The target is a VOC family protein from Sphingomonadales.

Target sequence: MTPIQFVASANHDEARDFYSNTMGFELTDDSPFALEYDTGNGMLRVQKVEQLTPHPFTALGWAVDDIAAARDRLAERGAGFASYDFLEQDERDIWTTPDGAQVCWFRDPDGNTLSLTQFPV

Starting minibinder: LSLAEKKALASQLGDRQAAEIKNKEIGRRFRERYQKSLAKVKDPKALEEMLYIWAEVFRQIVQ

Modelled complex:
């Protein structure tokens, strides 16, 4: 079974730009109801809604091999990364867990919270 | 509940969670930072964001 990721957007043109150009996903369909993407590891469906109040928890997350490089590429393309006072985050807003995993959080145009995780080797 | 009551509950929860962290120094540092951050929260939306992210983070610390 291959999972499908879902997120909602009330800012459909901005979401299309973000998931296509900032994230670099391949747009495979654009209907009145959704944007659909091939992420390279499954489908992402961005549901088109009239209104959205996003939850602050991680809506979408990706495991990456090099979080510093992935973070820098996303920041260069305009992604904004979240800072949390209760975490010891580095200059890239990356938090290192006690077991050596690395995590950072960013937002899409609708304010959905997204994350990257690099697992320890 | 009021913001003040929610913060009081969040403070008690944070203390209990920090005590569950096996490494005492890690537990002390997370407790200190959590309580400092919580004390600065001024509105319900900021509290909600903090608590959701904290819950996600705590699962990764408690081991």
């Amino acid at each position: 079974m291959t999972p499908i990721q879902f997120v909602a957007s009330a800012n459909h043109d901005e979401a299309r730009d973000f998931y296509s150009n900032t994230m670099g996903f391949e747009l495979t369909d654009d209907s009145p109801f959704a944007l659909e993407y091939d992420t390279g590891n499954g489908m992402l469906r961005v549901q088109k809604v009239e209104q959205l109040t996003p939850h602050p928890f991680t809506a979408l997350g990706w495991a990456v091999d090099d979080i510093a490089a992935a973070r820098d590429r996303l920041a260069e393309r305009g992604a904004g990364f979240a800072s949390y006072d209760f975490l010891e985050q580095d200059e890239r807003d990356i938090w290192t867990t006690p077991d050596g995993a690395q995590v950072c959080w960013f937002r899409d145009p609708d304010g959905n919270t997204l994350s990257l995780t690099q697992f320890p080797v | 509940l009021s913001l003040a009551e929610k913060k009081a509950l969040a403070s008690q929860l944070g203390d209990r969670q920090a005590a569950e962290i096996k490494n005492k120094e890690i537990g002390r540092r997370f407790r200190e930072r959590y309580q400092k951050s919580l004390a600065k929260v001024k509105d319900p939306k900021a509290l909600e964001e903090m608590l959701y992210i904290w819950a996600e983070v705590f699962r990764q610390i408690v081991q």

All the structures and effects here come from computational prediction of the binding interface, not from measurement.

The first mutant has valine in place of the binder's Met50, and its predicted grip on the target is much looser than that of the starting design, our incumbent. Met50 sits on helix 3 and lies against Phe86, in a target loop. With valine, the model finds no reliable way to dock the binder. A short, branched side chain probably cannot reach the ring as methionine does, and valine is also less comfortable in a helix.

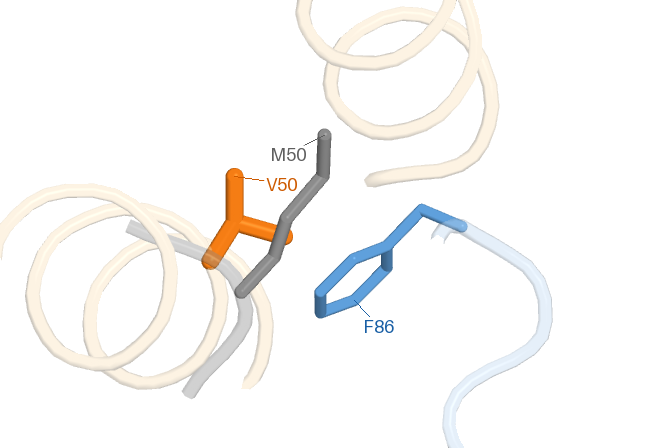
Valine in place of Met50 beside target Phe86, with the old side chain gray, the new one orange and target residues blue. These views use one predicted model apiece and draw its polar contacts as dashes; a bond that most other predictions lack is treated as absent in the text.

Next come tyrosine in place of Arg29 and glutamine in place of Glu49, and the expected effect on affinity is detrimental. On helix 2, Arg29 forms a salt bridge with target Glu88, which tyrosine exchanges for a hydrogen bond and packing. On helix 3, Glu49 pairs with target Arg107 and rests on target Pro56 and Tyr84, whereas glutamine only grazes the arginine and proline. The binder's Ile26 and Phe30 also lose their contacts. Giving up the charge pairs is a plausible cause, though the two mutations cannot be judged separately.

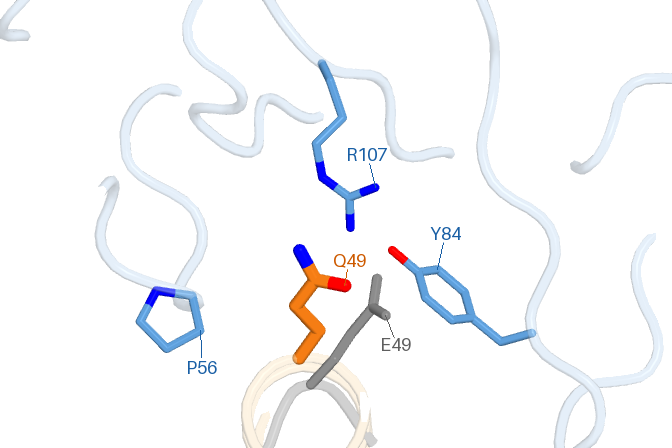
Glutamine in place of Glu49, with target Pro56, Tyr84 and Arg107.

The mutant with valine in place of Phe30 shows essentially no change in computed affinity, so the incumbent stays. Phe30, on helix 2, leans on target Trp95, while valine makes no lasting contact. That particular meeting of aromatic rings appears to be dispensable.

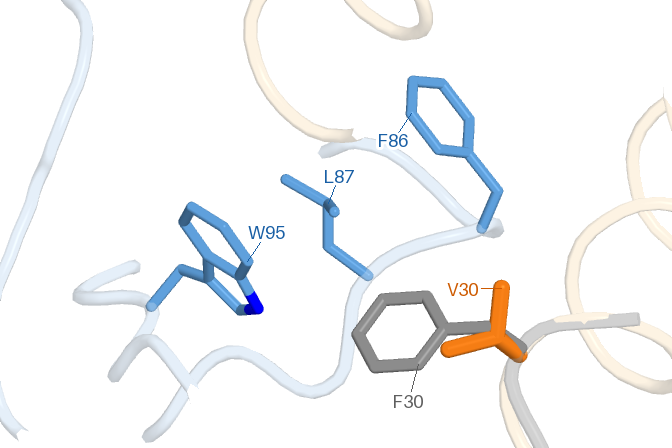
Valine in place of Phe30, with target Phe86, Leu87 and Trp95.

Carrying phenylalanine in place of Tyr34 and leucine in place of Tyr52, the binder is predicted to bind worse than the incumbent. Position 34, on helix 2, only brushes target Phe86 with either ring. Tyr52, on helix 3, covers target Pro56 and Phe57, and leucine keeps just the proline. I suspect the lost aromatic contact, but removing the hydroxyl at 34 could matter too.

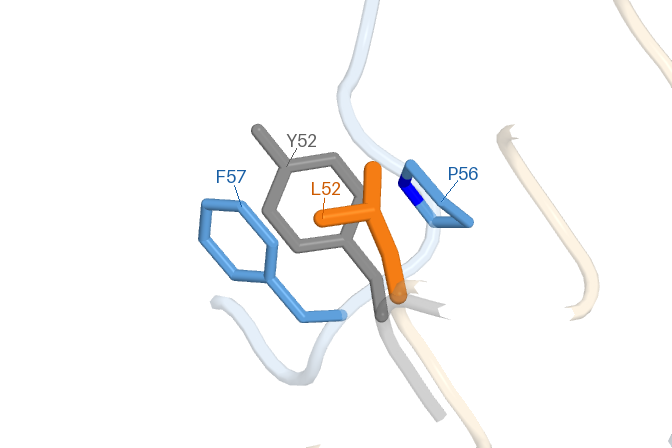
Leucine in place of Tyr52, with target Pro56 and Phe57.

Introducing tyrosine in place of Glu56 is expected to lower binding sharply. This helix 3 glutamate hydrogen bonds to the target's Thr58 and Trp105, and the mutant cannot be placed on the target with confidence. A carboxylate can accept hydrogen bonds from a hydroxyl and an indole NH at once, an arrangement that a bulky phenol is unlikely to reproduce in the same space.

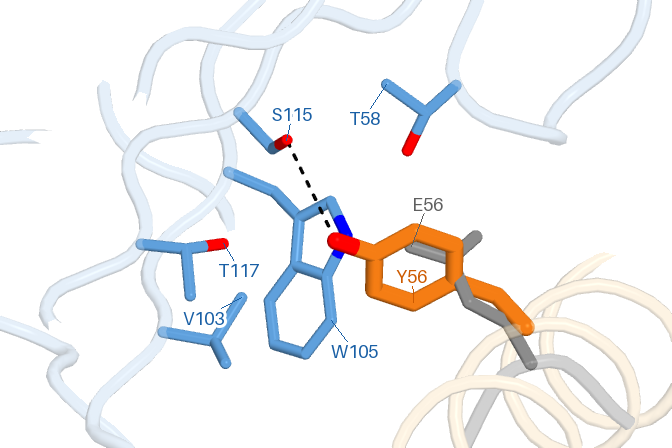
Tyrosine in place of Glu56, with target Thr58, Val103, Trp105, Ser115 and Thr117.

The binder is next altered by arginine in place of Phe30 and phenylalanine in place of Tyr52, and its modelled grip loosens. No dependable docking emerges, so there are no new contacts to inspect. Since valine is tolerated at 30, losing the ring next to target Trp95 is probably not the whole story. A charge near that greasy surface could be responsible, as could the missing hydroxyl at 52, beside target Pro56 and Phe57.

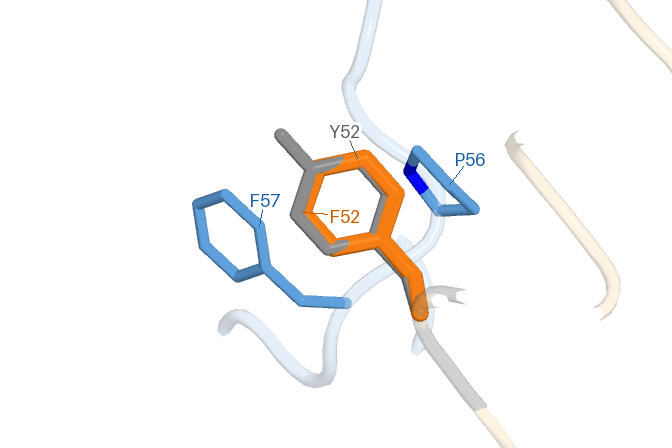
Phenylalanine in place of Tyr52, with target Pro56 and Phe57.

For glutamine in place of Glu56, the predicted effect on affinity is unfavorable. The hydrogen bonds to target Thr58 and Trp105 fade to glancing contact. Glutamine is nearly the same size as glutamate but is neutral and trades an acceptor oxygen for a donor group. Taken with the tyrosine result, this suggests that the site needs the carboxylate itself.

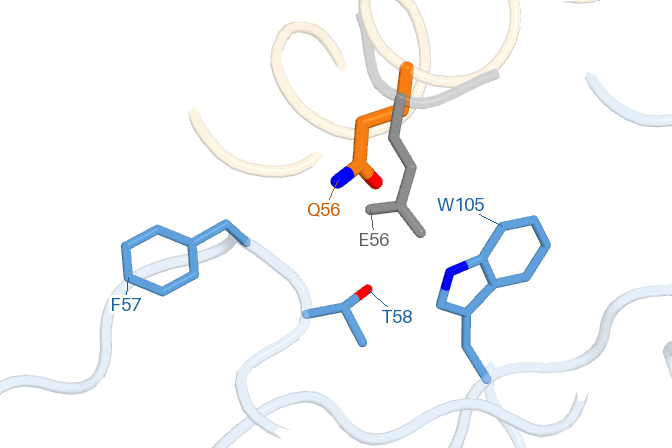
Glutamine in place of Glu56, with target Thr58, Phe57 and Trp105.

A mutant with leucine in place of Ile26 and arginine in place of Met50 comes out with a loss in computed affinity. Leucine, on helix 2, meets target Pro98 just as isoleucine does. Arginine still lies against target Phe86 and even adds a salt bridge to target Asp85. However, the binder's Arg33 loses its hydrogen bonds to the target backbone at Asp85 and Leu87, and binder Ser37 comes away from that aspartate. The new charge pair may cost more in disturbed neighbors than it brings in.

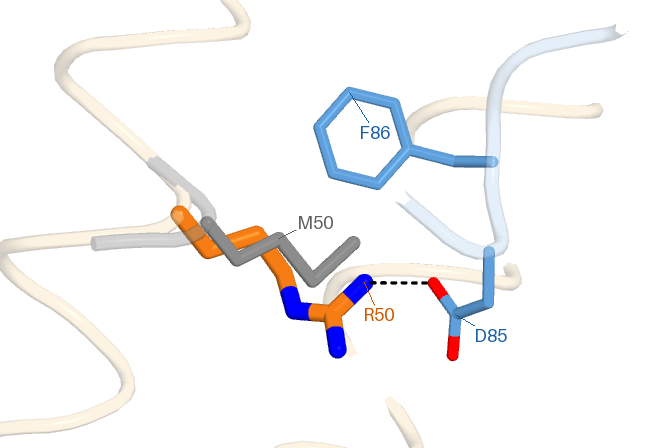
Arginine in place of Met50, with target Asp85 and Phe86.

With phenylalanine in place of Ile53, the binder is predicted to bind far worse than the incumbent. Ile53 projects from the middle of helix 3 onto target Tyr84 and Phe86, and the mutant has no trustworthy bound position. The ring is hydrophobic enough, so the likely problem is that it is too large or the wrong shape for this spot.

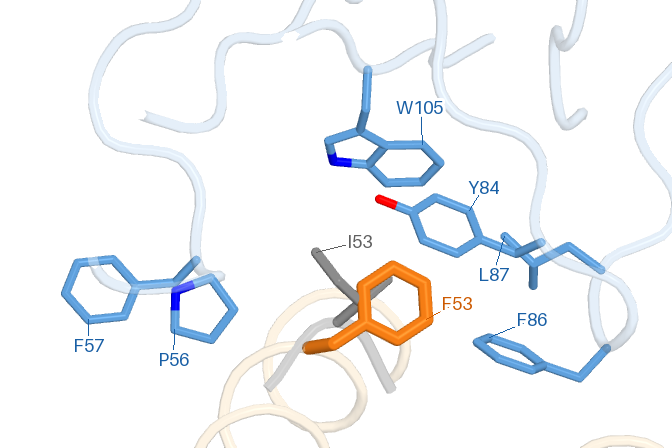
Phenylalanine in place of Ile53, with target Phe57, Tyr84, Phe86, Leu87 and Trp105.

Putting aspartate in place of Phe30 and glutamine in place of Lys40 is expected to lower binding. In the incumbent, these helix 2 residues supply packing against target Trp95 and a salt bridge to target Asp85, respectively. How the mutant docks is uncertain. As with arginine, a charge at 30 may sit badly by the hydrophobic patch, but neutralizing Lys40 is an equally reasonable explanation.

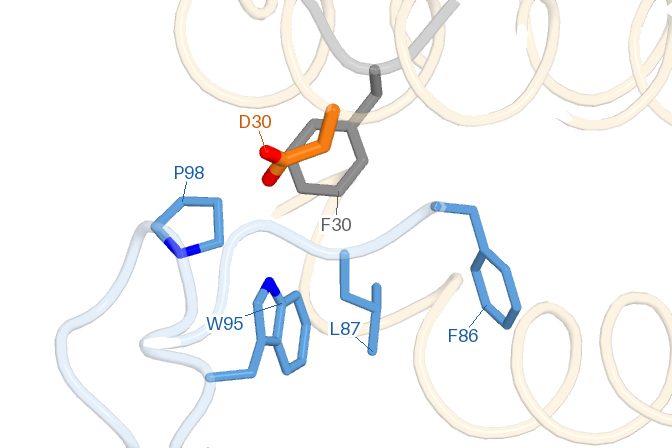
Aspartate in place of Phe30, with target Phe86, Leu87, Trp95 and Pro98.

Give the binder leucine in place of Glu48 and aspartate in place of Glu49, and its predicted hold weakens. Position 48 hardly reaches target Pro56 before or after. Asp49 stays against that proline but loses both target Tyr84 and the salt bridge to target Arg107. The charge at 49 is unchanged, so the side chain seems to be simply a methylene too short, although the mutation at 48 may contribute.

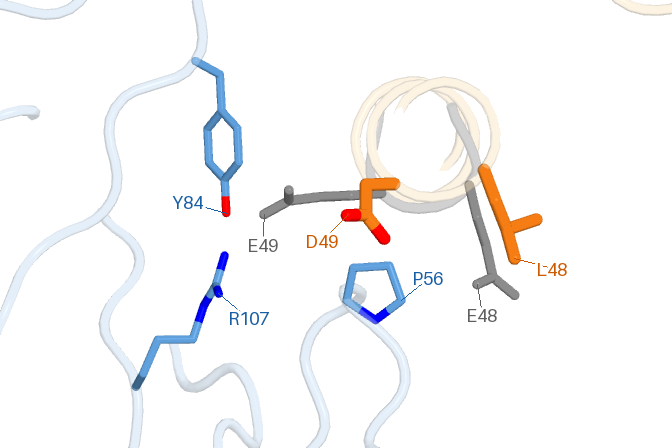
Aspartate in place of Glu49 and leucine in place of Glu48, with target Pro56, Tyr84 and Arg107.

The computed effect of asparagine in place of Ile53 on affinity is strongly detrimental. Where isoleucine nestles against target Tyr84 and Phe86, asparagine leaves the model without a convincing complex. Burying a polar amide among aromatic rings is generally costly. Together with the phenylalanine mutant, this points to a site that is selective for both shape and hydrophobicity.

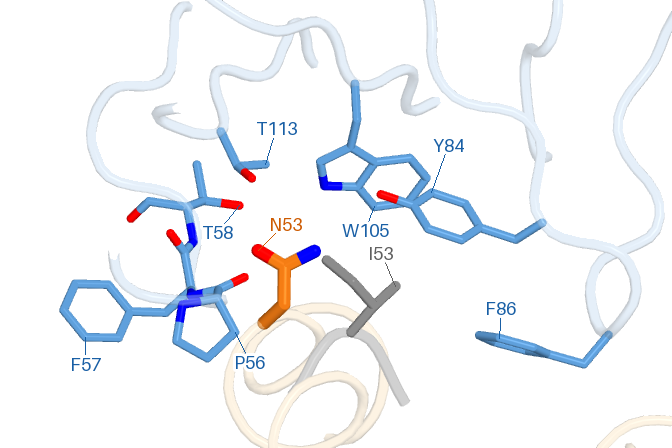
Asparagine in place of Ile53, with target Phe57, Thr58, Tyr84, Phe86 and Trp105.

The mutant with methionine in place of Gln60 shows a gain in predicted affinity and becomes the incumbent. Near the end of helix 3, glutamine touches only target Trp95. Methionine keeps that contact and extends to target Thr97 and Val103, while binder Ile53 picks up target Trp105. A flexible, nonpolar side chain presumably fits this largely hydrophobic surface better than an amide does.

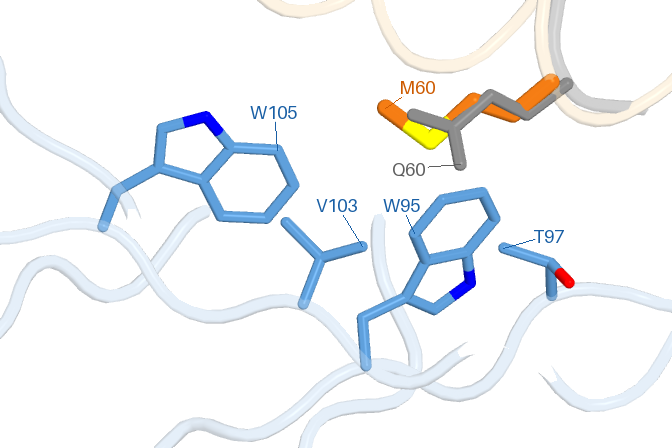
Methionine in place of Gln60, with target Trp95, Thr97, Val103 and Trp105.

Carrying valine in place of Trp54, the binder is expected to bind much like the new incumbent, and the mutation is not kept. Either side chain reaches from helix 3 to target Phe86. The binder's Phe30, Glu48 and Ile53 lose contact with the target's Trp95, Pro56 and Trp105, respectively, at little apparent cost. The large indole seems unnecessary here.

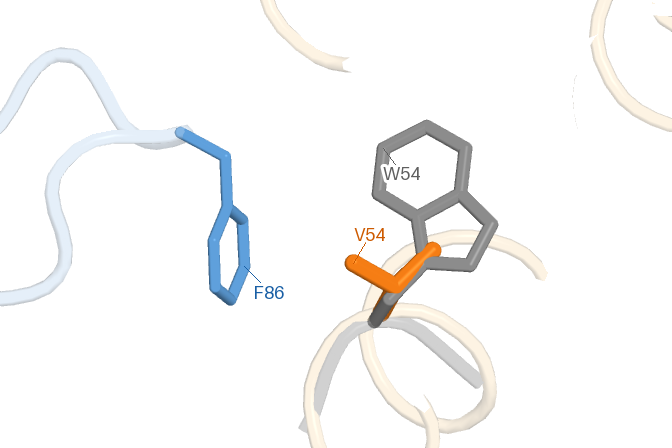
Valine in place of Trp54, with target Phe86.

Introducing serine in place of Glu32 and methionine in place of Arg33 is predicted to raise binding greatly, and this mutant, which retains Met60, takes over as incumbent. Both positions are on helix 2, and 32 has no stable target contact either way. In the outgoing incumbent, Arg33 lies along target Phe86 and Glu88 and forms a salt bridge with the latter. Met33 instead settles on target Trp95, Thr97 and Pro98, and the whole binder shifts.

In the new position, binder Arg29 gives up its salt bridge to target Glu88 to rest on target Pro98 and hydrogen bond to its backbone, and binder Ile26 reaches target Asp99. Binder Phe30 leaves target Trp95, and binder Ser37 leaves target Asp85. My reading is that methionine favors a better seating on the hydrophobic patch, but neither mutation is tested alone, so Ser32 may share the credit.

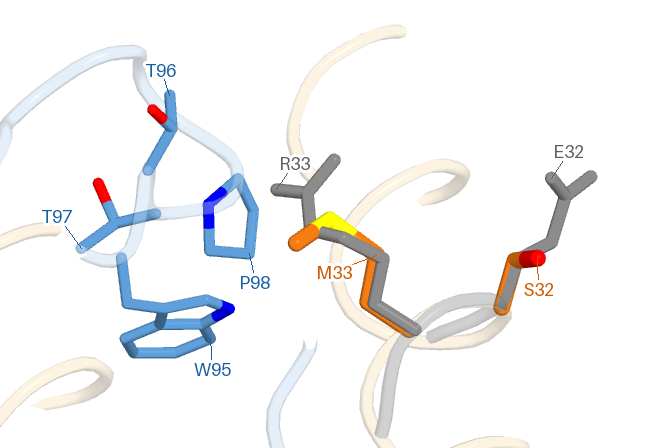
Methionine in place of Arg33 and serine in place of Glu32, with the old binder laid onto the new pose beside target Trp95, Thr96, Thr97 and Pro98.

The binder is then altered by glutamate in place of Ile26 and arginine in place of Glu49, which loosens its modelled grip. Glu26 still touches target Asp99, bringing two acids together. Glu49 now lies on target Tyr84 and Phe86. Arginine keeps both, packs against target Pro56, and hydrogen bonds to that proline's backbone and to target Thr113, but it also puts a positive charge close to target Arg107. Repulsion at either site could outweigh the added contacts.

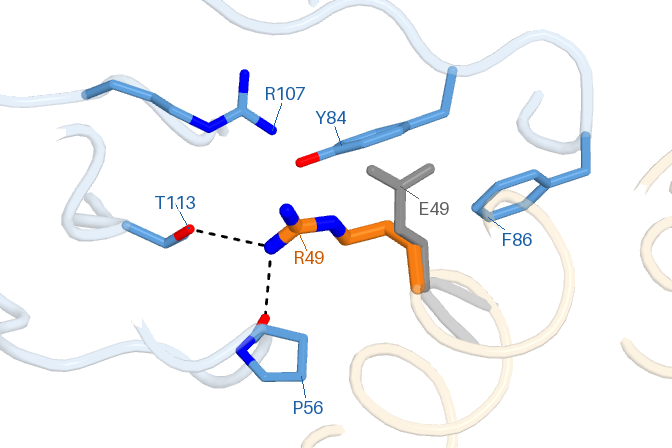
Arginine in place of Glu49, with target Pro56, Tyr84, Phe86, Arg107 and Thr113.

With phenylalanine in place of Trp54, no real effect on affinity is expected, and the incumbent stands. Since the shift, Trp54 rests on target Trp95 and Pro98. Phenylalanine keeps only the first of these, while binder Ala46 gains a contact with target Phe86. Like the valine mutant, this suggests that position 54 accepts hydrophobic side chains of different sizes.

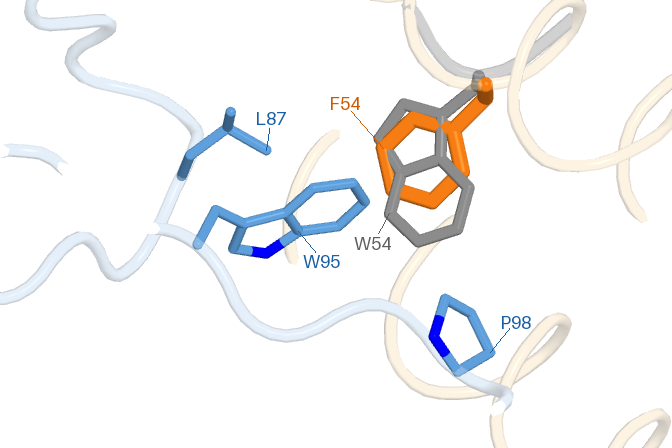
Phenylalanine in place of Trp54, with target Leu87, Trp95 and Pro98.

The best design overall has serine in place of Glu32, methionine in place of Arg33 and methionine in place of Gln60. It is predicted to bind far better than the start, with a confidently modelled interface.

Final sequence: LSLAEKKALASQLGDRQAAEIKNKEIGRRFRSMYQKSLAKVKDPKALEEMLYIWAEVFRMIVQ

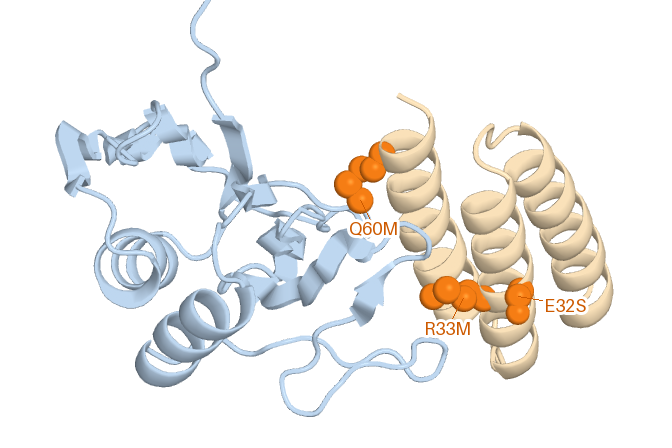
The whole final complex, with the target pale blue, the binder pale orange and the binder's Ser32, Met33 and Met60 as orange spheres.

For this target, the predictions favor well-fitted nonpolar side chains on its aromatic surface. On the binder, that means Ile53 against target Tyr84, Phe86, Leu87 and Trp105, and the long reach of Met50 to target Phe86. They also favor methionine at 33, seen only alongside Ser32, over target Trp95, Thr97 and Pro98, and methionine at 60, which ends up against target Phe119. Tyr52 is worth keeping over target Pro56 and Phe57, though that evidence comes from double mutants.

Among the binder's polar residues, the clearest preference is for Glu56, which retains its hydrogen bond to target Thr58. Glutamate also looks safest at 49, even though its salt bridge is absent from the final complex, where the charge pairs run from binder Lys36 and Lys40 to target Glu88. Positions 30 and 54 tolerate the smaller hydrophobic residues tried there. The predictions argue against a bulky ring or an amide at 53, a short branched residue at 50 and loss of the carboxylate at 56. More tentatively, they also disfavor a charge at 30 and like charges beside target Asp99 or Arg107.